Side-chain substitutions in a minibinder against a RING-type domain-containing protein

The target was a RING-type domain-containing protein from Eumetazoa.

Target sequence: MALCDYSLLCNFPKCRTKLSGFAWATACSHIFCDQHGSGEFSRTPAICPACSSALSGKLDIVRTELAPSEQYKAMVLVGLRPETILDISHRALAFWTYQVCSAYICFSSRG

Starting binder: GGGPMDERFIERAEEEAQGENGELFREILKYNERLEDALRRRLRGEDPSEIDRELEESLARIFELADENPETFERFFAELRAAQ

Co-folded model of the target and the binder:
């Protein structure tokens, strides 16, 4: 179900690949293609290549399937209270909005 | 996943929306709310192409406002990154 035609871009310096399949999101609100994410985050300590933040926490790096199965979608949030589901959704949408706005600044001079 | 930067982004946008040059940030906040509304509209069976067009128009308005005063948007992101 595609609600928006815009695609997020890999935040690895100069990469700008449109994200598809899998992506690696960080607690510092950056996101990377599977190629750069798997390469950069296999090392210890993990450092964000976009902003140099240390990524040492358990959930500081998450690999996400961008087009998940219907079975996964049916099960991923069940059991959570409604306010928790809404909070998770609001945070995810804020991440999206941040990403599309910040990418615009990166590309505005290049047309 | 959500993190401190995206929480900071929304908080800072809310602050800027109240001040000088706030129209850009009000449009960003509206876009964020429209994303949530679009999901509800799609689940009710509304036409996906119409919903997508409205979201694209909303982003275009944000970018038009950003282009009218590019220093405002650039300064906002520079300040946001420096606070992290």
């Amino acid at each position: 179900m595609a609600l928006c035609d815009y695609s997020l871009l890999c935040n690895f310096p100069k990469c700008r690949t449109k994200l598809s399949g899998f992506a690696w999101a960080t607690a510092c609100s950056h996101i990377f293609c599977d190629q750069h994410g798997s390469g950069e985050f296999s090392r210890t300590p993990a450092i964000c290549p976009a902003c140099s933040s240390a990524l040492s926490g358990k959930l500081d790096i998450v690999r996400t399937e961008l087009a998940p199965s219907e079975q996964y979608k049916a099960m991923v949030l069940v059991g959570l209270r409604p306010e928790t589901i809404l909070d998770i959704s609001h945070r995810a949408l804020a991440f999206w909005t941040y990403q599309v706005c910040s990418a615009y600044i990166c590309f505005s001079s290049r047309g | 996943g959500g993190g401190p930067m995206d929480e900071r982004f929304i908080e800072r946008a809310e602050e800027e929306a109240q001040g000088e040059n706030g129209e850009l940030f009000r449009e960003i906040l509206k876009y964020n709310e429209r994303l949530e509304d679009a999901l509800r509209r799609r689940l009710r069976g509304e036409d996906p192409s119409e919903i997508d067009r409205e979201l694209e128009e909303s982003l275009a308005r944000i970018f038009e406002l950003a282009d009218e005063n590019p220093e405002t948007f650039e300064r906002f992101f520079a300040e946001l990154r420096a606070a992290q």

All structures were predicted, and each effect was judged by a computed assessment of the interface, with nothing measured in a laboratory.

1. The first variant changed binder isoleucine 10 to valine and tyrosine 31 to methionine. Ile10 had rested on target Ala94, and Tyr31 on target Trp96 and Thr97, with a hydrogen bond to Trp96. The calculation strongly disfavored the pair, so the starting design remained the baseline. Val10 made no stable contact and Met31 only grazed the target, suggesting that both were too small.

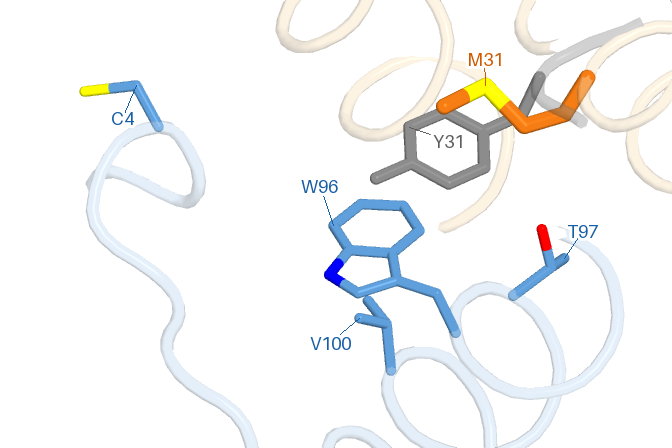
Tyrosine 31 to methionine near target Trp96 and Thr97, with the old side chain gray, the new one orange and target residues blue. Only one of the repeated predictions is pictured each time, with dashes for its possible hydrogen bonds; the description keeps to bonds found in a majority of the models.

2. Binder glycine 2, which brushed target Arg91, went to proline, and isoleucine 10, beside target Ala94, to phenylalanine. This variant was superior by the score and became the baseline. Pro2 had no settled partner, while Phe10 reached target Ala94 and Thr97. The ring may have covered more of the target helix, though neither substitution was tested alone.

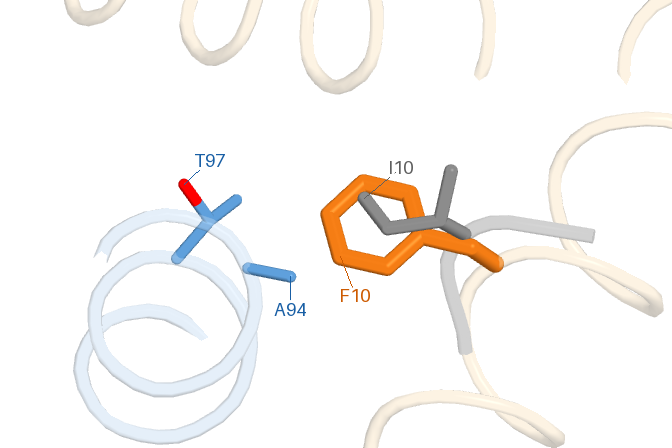
Isoleucine 10 to phenylalanine, with target Ala94 and Thr97.

3. Next came binder aspartate 6 to tyrosine, phenylalanine 9 to methionine and glutamate 36 to tryptophan. On the target, Asp6 had contacted Ser29, Phe95 and Tyr98; Phe9 had met Tyr98 and Cys101; and Glu36 had met His90 and Leu93. The combination was predicted to be advantageous and was carried forward. Binder Tyr6 kept a backbone hydrogen bond to target Ser29 and added Arg91 and Ala94 as neighbors. Met9 lay on target Thr97 and Tyr98, Trp36 extended to target Leu86 and Ser89, and Pro2 settled against target loops. Broader nonpolar burial plausibly helped.

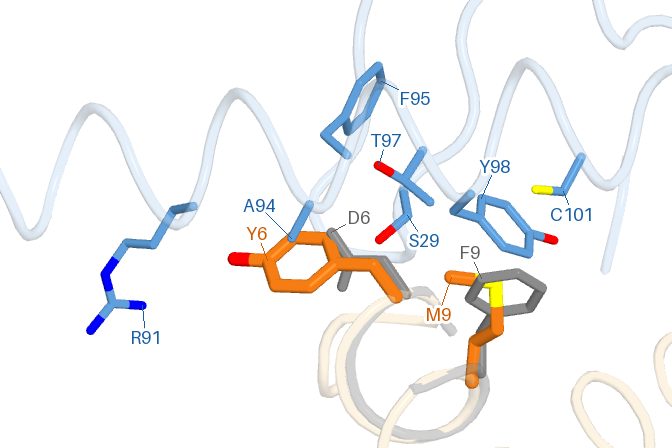
Aspartate 6 to tyrosine and phenylalanine 9 to methionine, with target Ser29, Arg91, Phe95 and Tyr98.

4. Binder leucine 39, which leaned on target Leu93, was shortened to alanine. The substitution was predicted to be tolerated, but was not kept. Ala39 no longer reached the target, so this contact seemed dispensable.

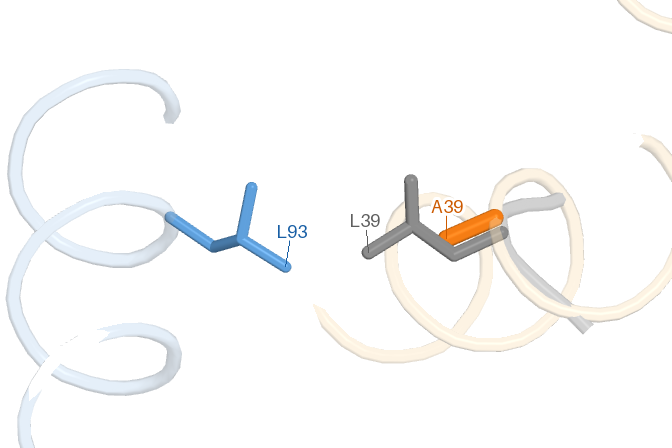
Leucine 39 to alanine, with target Leu93.

5. This variant took binder methionine 9 to isoleucine, leucine 35 to tyrosine and aspartate 52 to leucine. Met9 had touched target Thr97 and Tyr98, Leu35 had touched target Leu93 and Trp96, and Asp52 had no regular partner. The set was expected to reduce affinity greatly. The binder shifted, Ile9 lost target Tyr98, Tyr35 hydrogen-bonded to target Ser89, and Pro2 left its loop contacts. Branching at 9 or a bulky polar ring at 35 may have upset the fit.

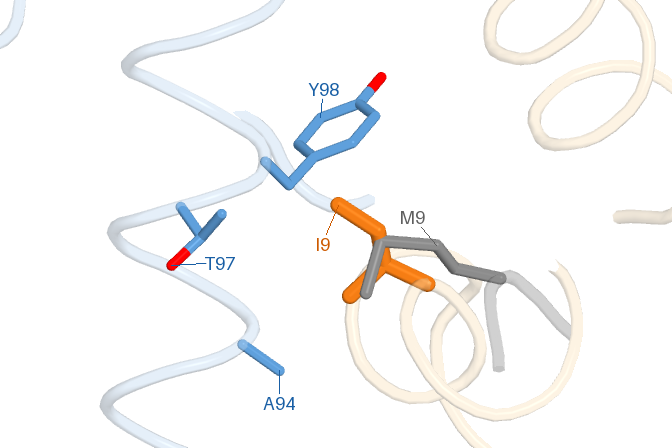
Methionine 9 to isoleucine near target Ala94 and Thr97, with the old binder overlaid on the new pose.

6. Binder tyrosine 31 went to isoleucine, alanine 60 to isoleucine and aspartate 67 to glutamine. Tyr31 and Asp67 had hydrogen-bonded to target Trp96 and Tyr104, respectively, while Ala60 had no lasting contact. The result was far inferior by the score. In a shifted pose, Ile60 met target Phe107, but Ile31 and Gln67 were disengaged. Losing both aromatic partners probably outweighed the new contact.

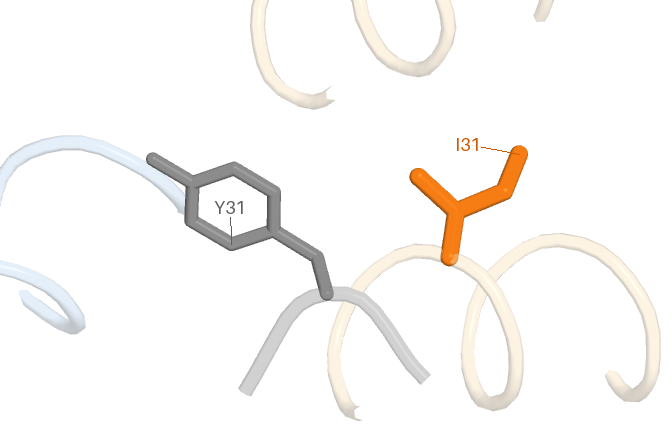
Tyrosine 31 to isoleucine, with the old binder overlaid on the new pose.

7. The binder substitutions were isoleucine 28 to glutamate, aspartate 52 to phenylalanine and phenylalanine 63 to aspartate. Ile28 and Phe63 had shared target Cys101, Phe63 also met target Tyr104, and Asp52 was unengaged. The calculation heavily disfavored this variant. Glu28 only skimmed Cys101, and neither Phe52 nor Asp63 held a contact. Carboxylates are costly to strip of water and likely suited this nonpolar patch poorly.

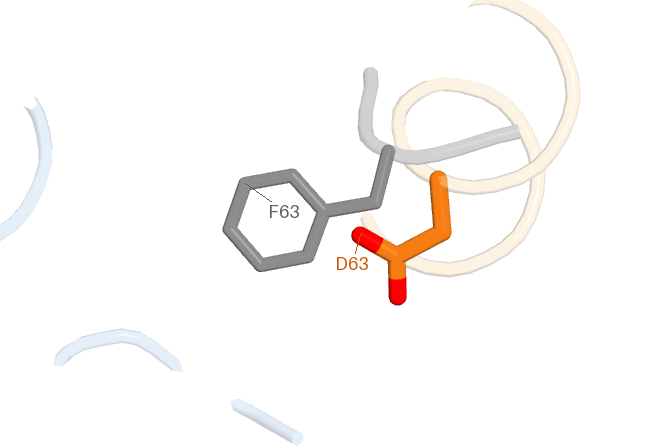
Phenylalanine 63 to aspartate, with the old binder superimposed on the new pose.

8. Binder leucine 80, in marginal contact with target Tyr98, was changed to glutamate. This was predicted to be damaging. Glu80 touched Tyr98 just as lightly, so the contacts did not explain the decline.

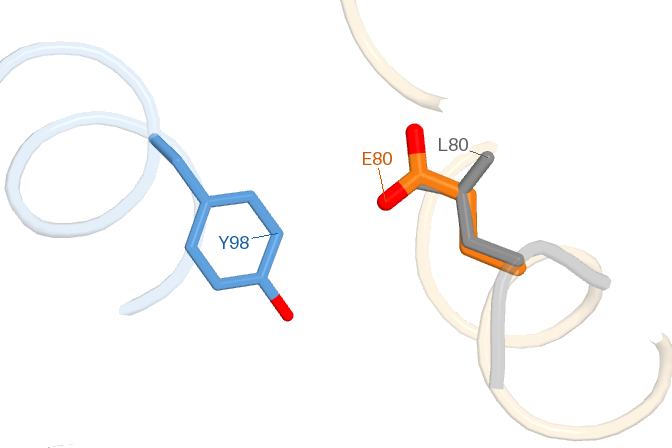
Leucine 80 to glutamate, with target Tyr98.

9. Binder glutamate 56, which grazed target Leu3, Cys4 and Asp5, went to lysine. By the score the variant was about level with the baseline, which stayed. Lys56 scarcely reached Asp5, perhaps too loosely for opposite charges to help.

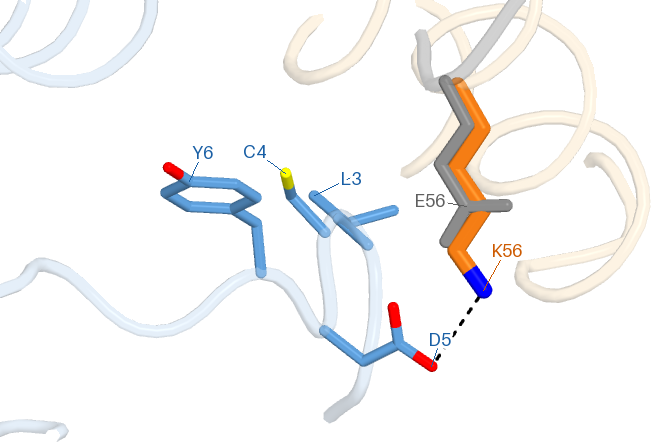
Glutamate 56 to lysine, with target Leu3, Cys4, Asp5 and Tyr6.

10. Binder asparagine 32 to leucine was paired with isoleucine 62 to valine. Asn32 had hydrogen-bonded to target Thr97, and Ile62 had brushed target Cys101. A large reduction in affinity was expected. The binder moved, and neither new residue kept a target contact. Leucine's inability to form a side-chain hydrogen bond may have mattered, although its effect was not separated from valine's.

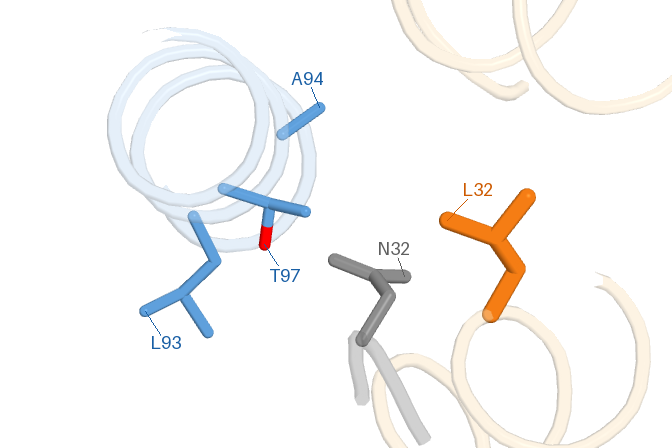
Asparagine 32 to leucine, with target Leu93, Ala94 and Thr97.

11. Binder tyrosine 6 was changed to glutamine, alanine 60 to phenylalanine and phenylalanine 73 to valine. Tyr6 had covered target Arg91, Ala94, Phe95 and Tyr98, Phe73 had met target Tyr104 and Ile105, and Ala60 was free. The changes were predicted to be severely damaging. Gln6 lost Arg91, Val73 lost Tyr104, and Phe60 hardly reached the target's own Tyr6. A peripheral ring apparently could not replace the engaged ones.

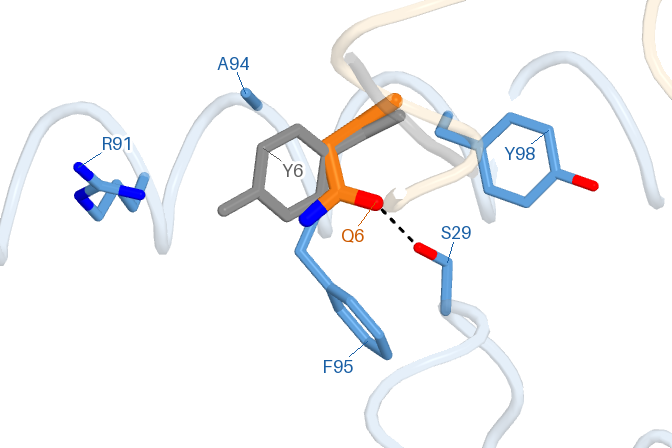
Tyrosine 6 to glutamine, with target Ser29, Arg91, Phe95 and Tyr98.

12. Binder proline 2 returned to glycine, and phenylalanine 73 went to tyrosine. Pro2 had nestled against target Ala27, Cys28, Ser53 and Leu55, and Phe73 against target Tyr104 and Ile105. The pair was predicted to be tolerated, leaving the baseline unchanged. Gly2 lost the loop contacts, while Tyr73 kept Tyr104 and hydrogen-bonded to the backbone of target Cys101. Either the proline contributed little or the effects offset each other.

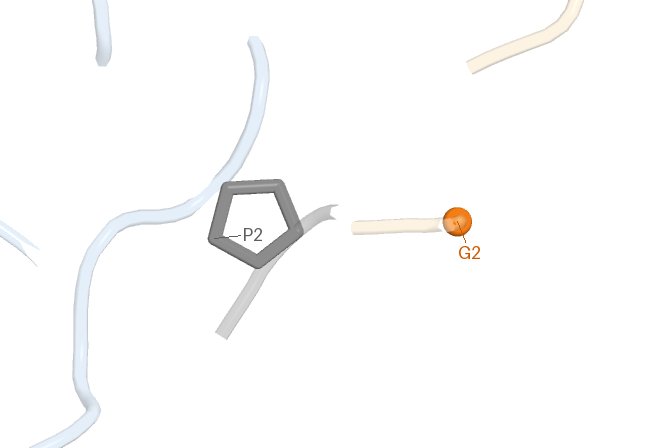
Proline 2 to glycine, with the old binder overlaid on the new pose.

13. Binder tyrosine 31 alone was changed to glutamine. Its ring had spanned target Trp96, Thr97 and Val100. The calculation strongly disfavored the substitution. Gln31 found no stable partner, the pose shifted, and binder Asn32 lost its hydrogen bond to Thr97. Consistent with variants 1 and 6, this suggested that the site needed tyrosine's combination of reach, flat surface and hydrogen bonding.

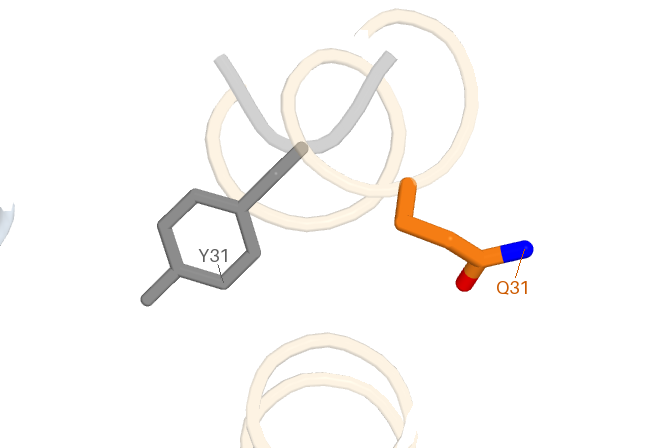
Tyrosine 31 to glutamine, with the old binder superimposed on the new pose.

14. Binder phenylalanine 63, against target Cys101 and Tyr104, went to methionine, and arginine 81, against target Cys51, to tyrosine. The calculation was essentially indifferent, and neither was retained. Met63 stayed on Tyr104 and added a backbone hydrogen bond to it, while Tyr81 hydrogen-bonded to target Tyr98. Set beside variant 7, this hinted that position 63 needed nonpolar bulk more than a ring.

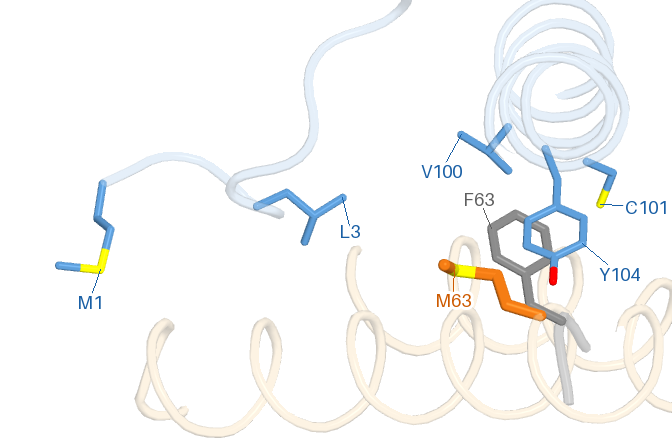
Phenylalanine 63 to methionine, with target Val100, Cys101 and Tyr104.

15. This variant combined binder tyrosine 6 to valine with isoleucine 28 to threonine. Tyr6 had lain along the target helix with a backbone hydrogen bond to target Ser29, and Ile28 had touched target Cys101. By the score it was much inferior. Val6 lost that bond and target Arg91, while Thr28 kept Cys101. Shorter reach at 6, added polarity at 28, or both could have been responsible.

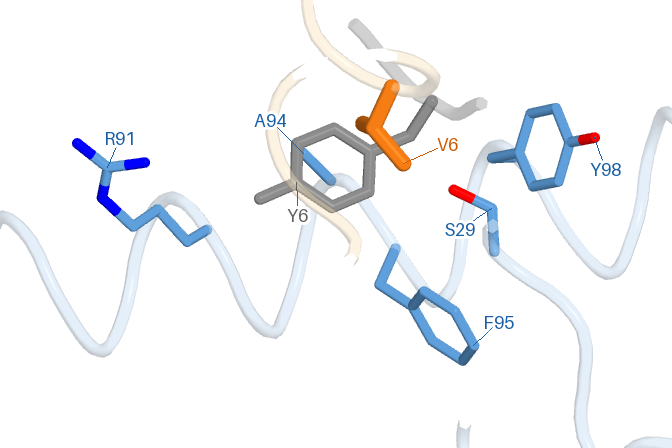
Tyrosine 6 to valine, with target Ser29, Arg91, Ala94 and Phe95.

16. Binder proline 2, on the target loops, went to glycine, and isoleucine 28, on target Cys101, to proline. Together they were expected to reduce affinity. Gly2 disengaged, as it had without net cost in variant 12, and Pro28 still met Cys101. Proline lacks the backbone NH that a helix uses and may have strained the binder, but it was not tested alone.

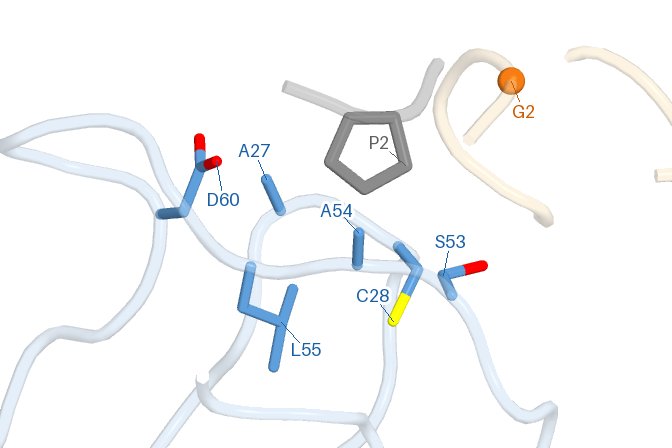
Proline 2 to glycine, with target Ala27, Cys28, Ser53 and Leu55.

17. Binder tryptophan 36, spread over target Leu86, Ser89, His90 and Leu93, reverted to glutamate. The calculation favored this variant, which became the baseline. Glu36 touched only His90, but binder Asn32 gained a hydrogen bond to that histidine and binder Leu39 gained target Ser89 and His90. Removing the bulky ring perhaps let the helix reseat, even though binder Tyr31 lost its bond to target Trp96. The gain in variant 3 therefore probably came from position 6, position 9 or both.

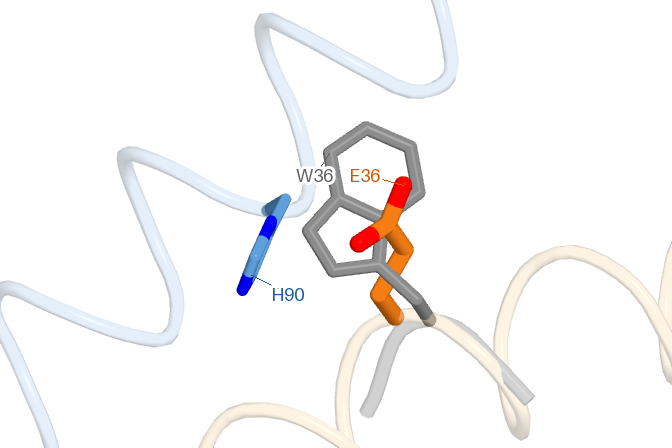
Tryptophan 36 to glutamate near target His90, with the old binder overlaid on the new pose.

Variant 17 was the best overall, far superior to the start by the score and with a confidently predicted interface. It differed from the start by Pro2, Tyr6, Met9 and Phe10.

Final binder: GPGPMYERMFERAEEEAQGENGELFREILKYNERLEDALRRRLRGEDPSEIDRELEESLARIFELADENPETFERFFAELRAAQ

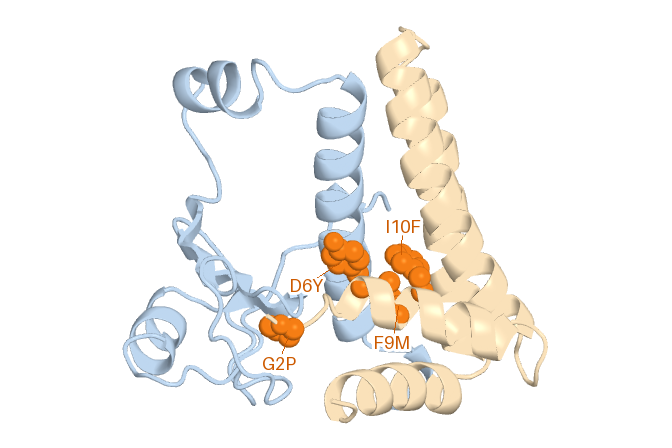
The final complex, with the target pale blue, the binder pale orange and side chains that differ from the start as orange spheres.

The predictions favored large aromatic or nonpolar side chains on the binder's first helix, with Tyr6 over target Arg91, Ala94 and Phe95, and flexible Met9 against target Tyr98. The roles of binder Pro2 and Phe10 were less certain, since the former appeared replaceable and the latter ended without a stable contact. On the second helix, the clearest preference was for tyrosine at 31, beside target Thr97. It was accompanied by hydrogen-bonding Asn32, Leu35 against target Leu93, and glutamate in preference to tryptophan at 36, beside target His90.

Around target Cys101 and Tyr104, the predictions favored a binder with nonpolar bulk at 63, a hydrogen-bonding aspartate at 67 and an aromatic ring at 73, although this evidence came from combined substitutions. They disfavored variants that shrank binder Tyr6 or Tyr31, placed acidic side chains at 28, 63 or 80, or put proline into the helix at 28.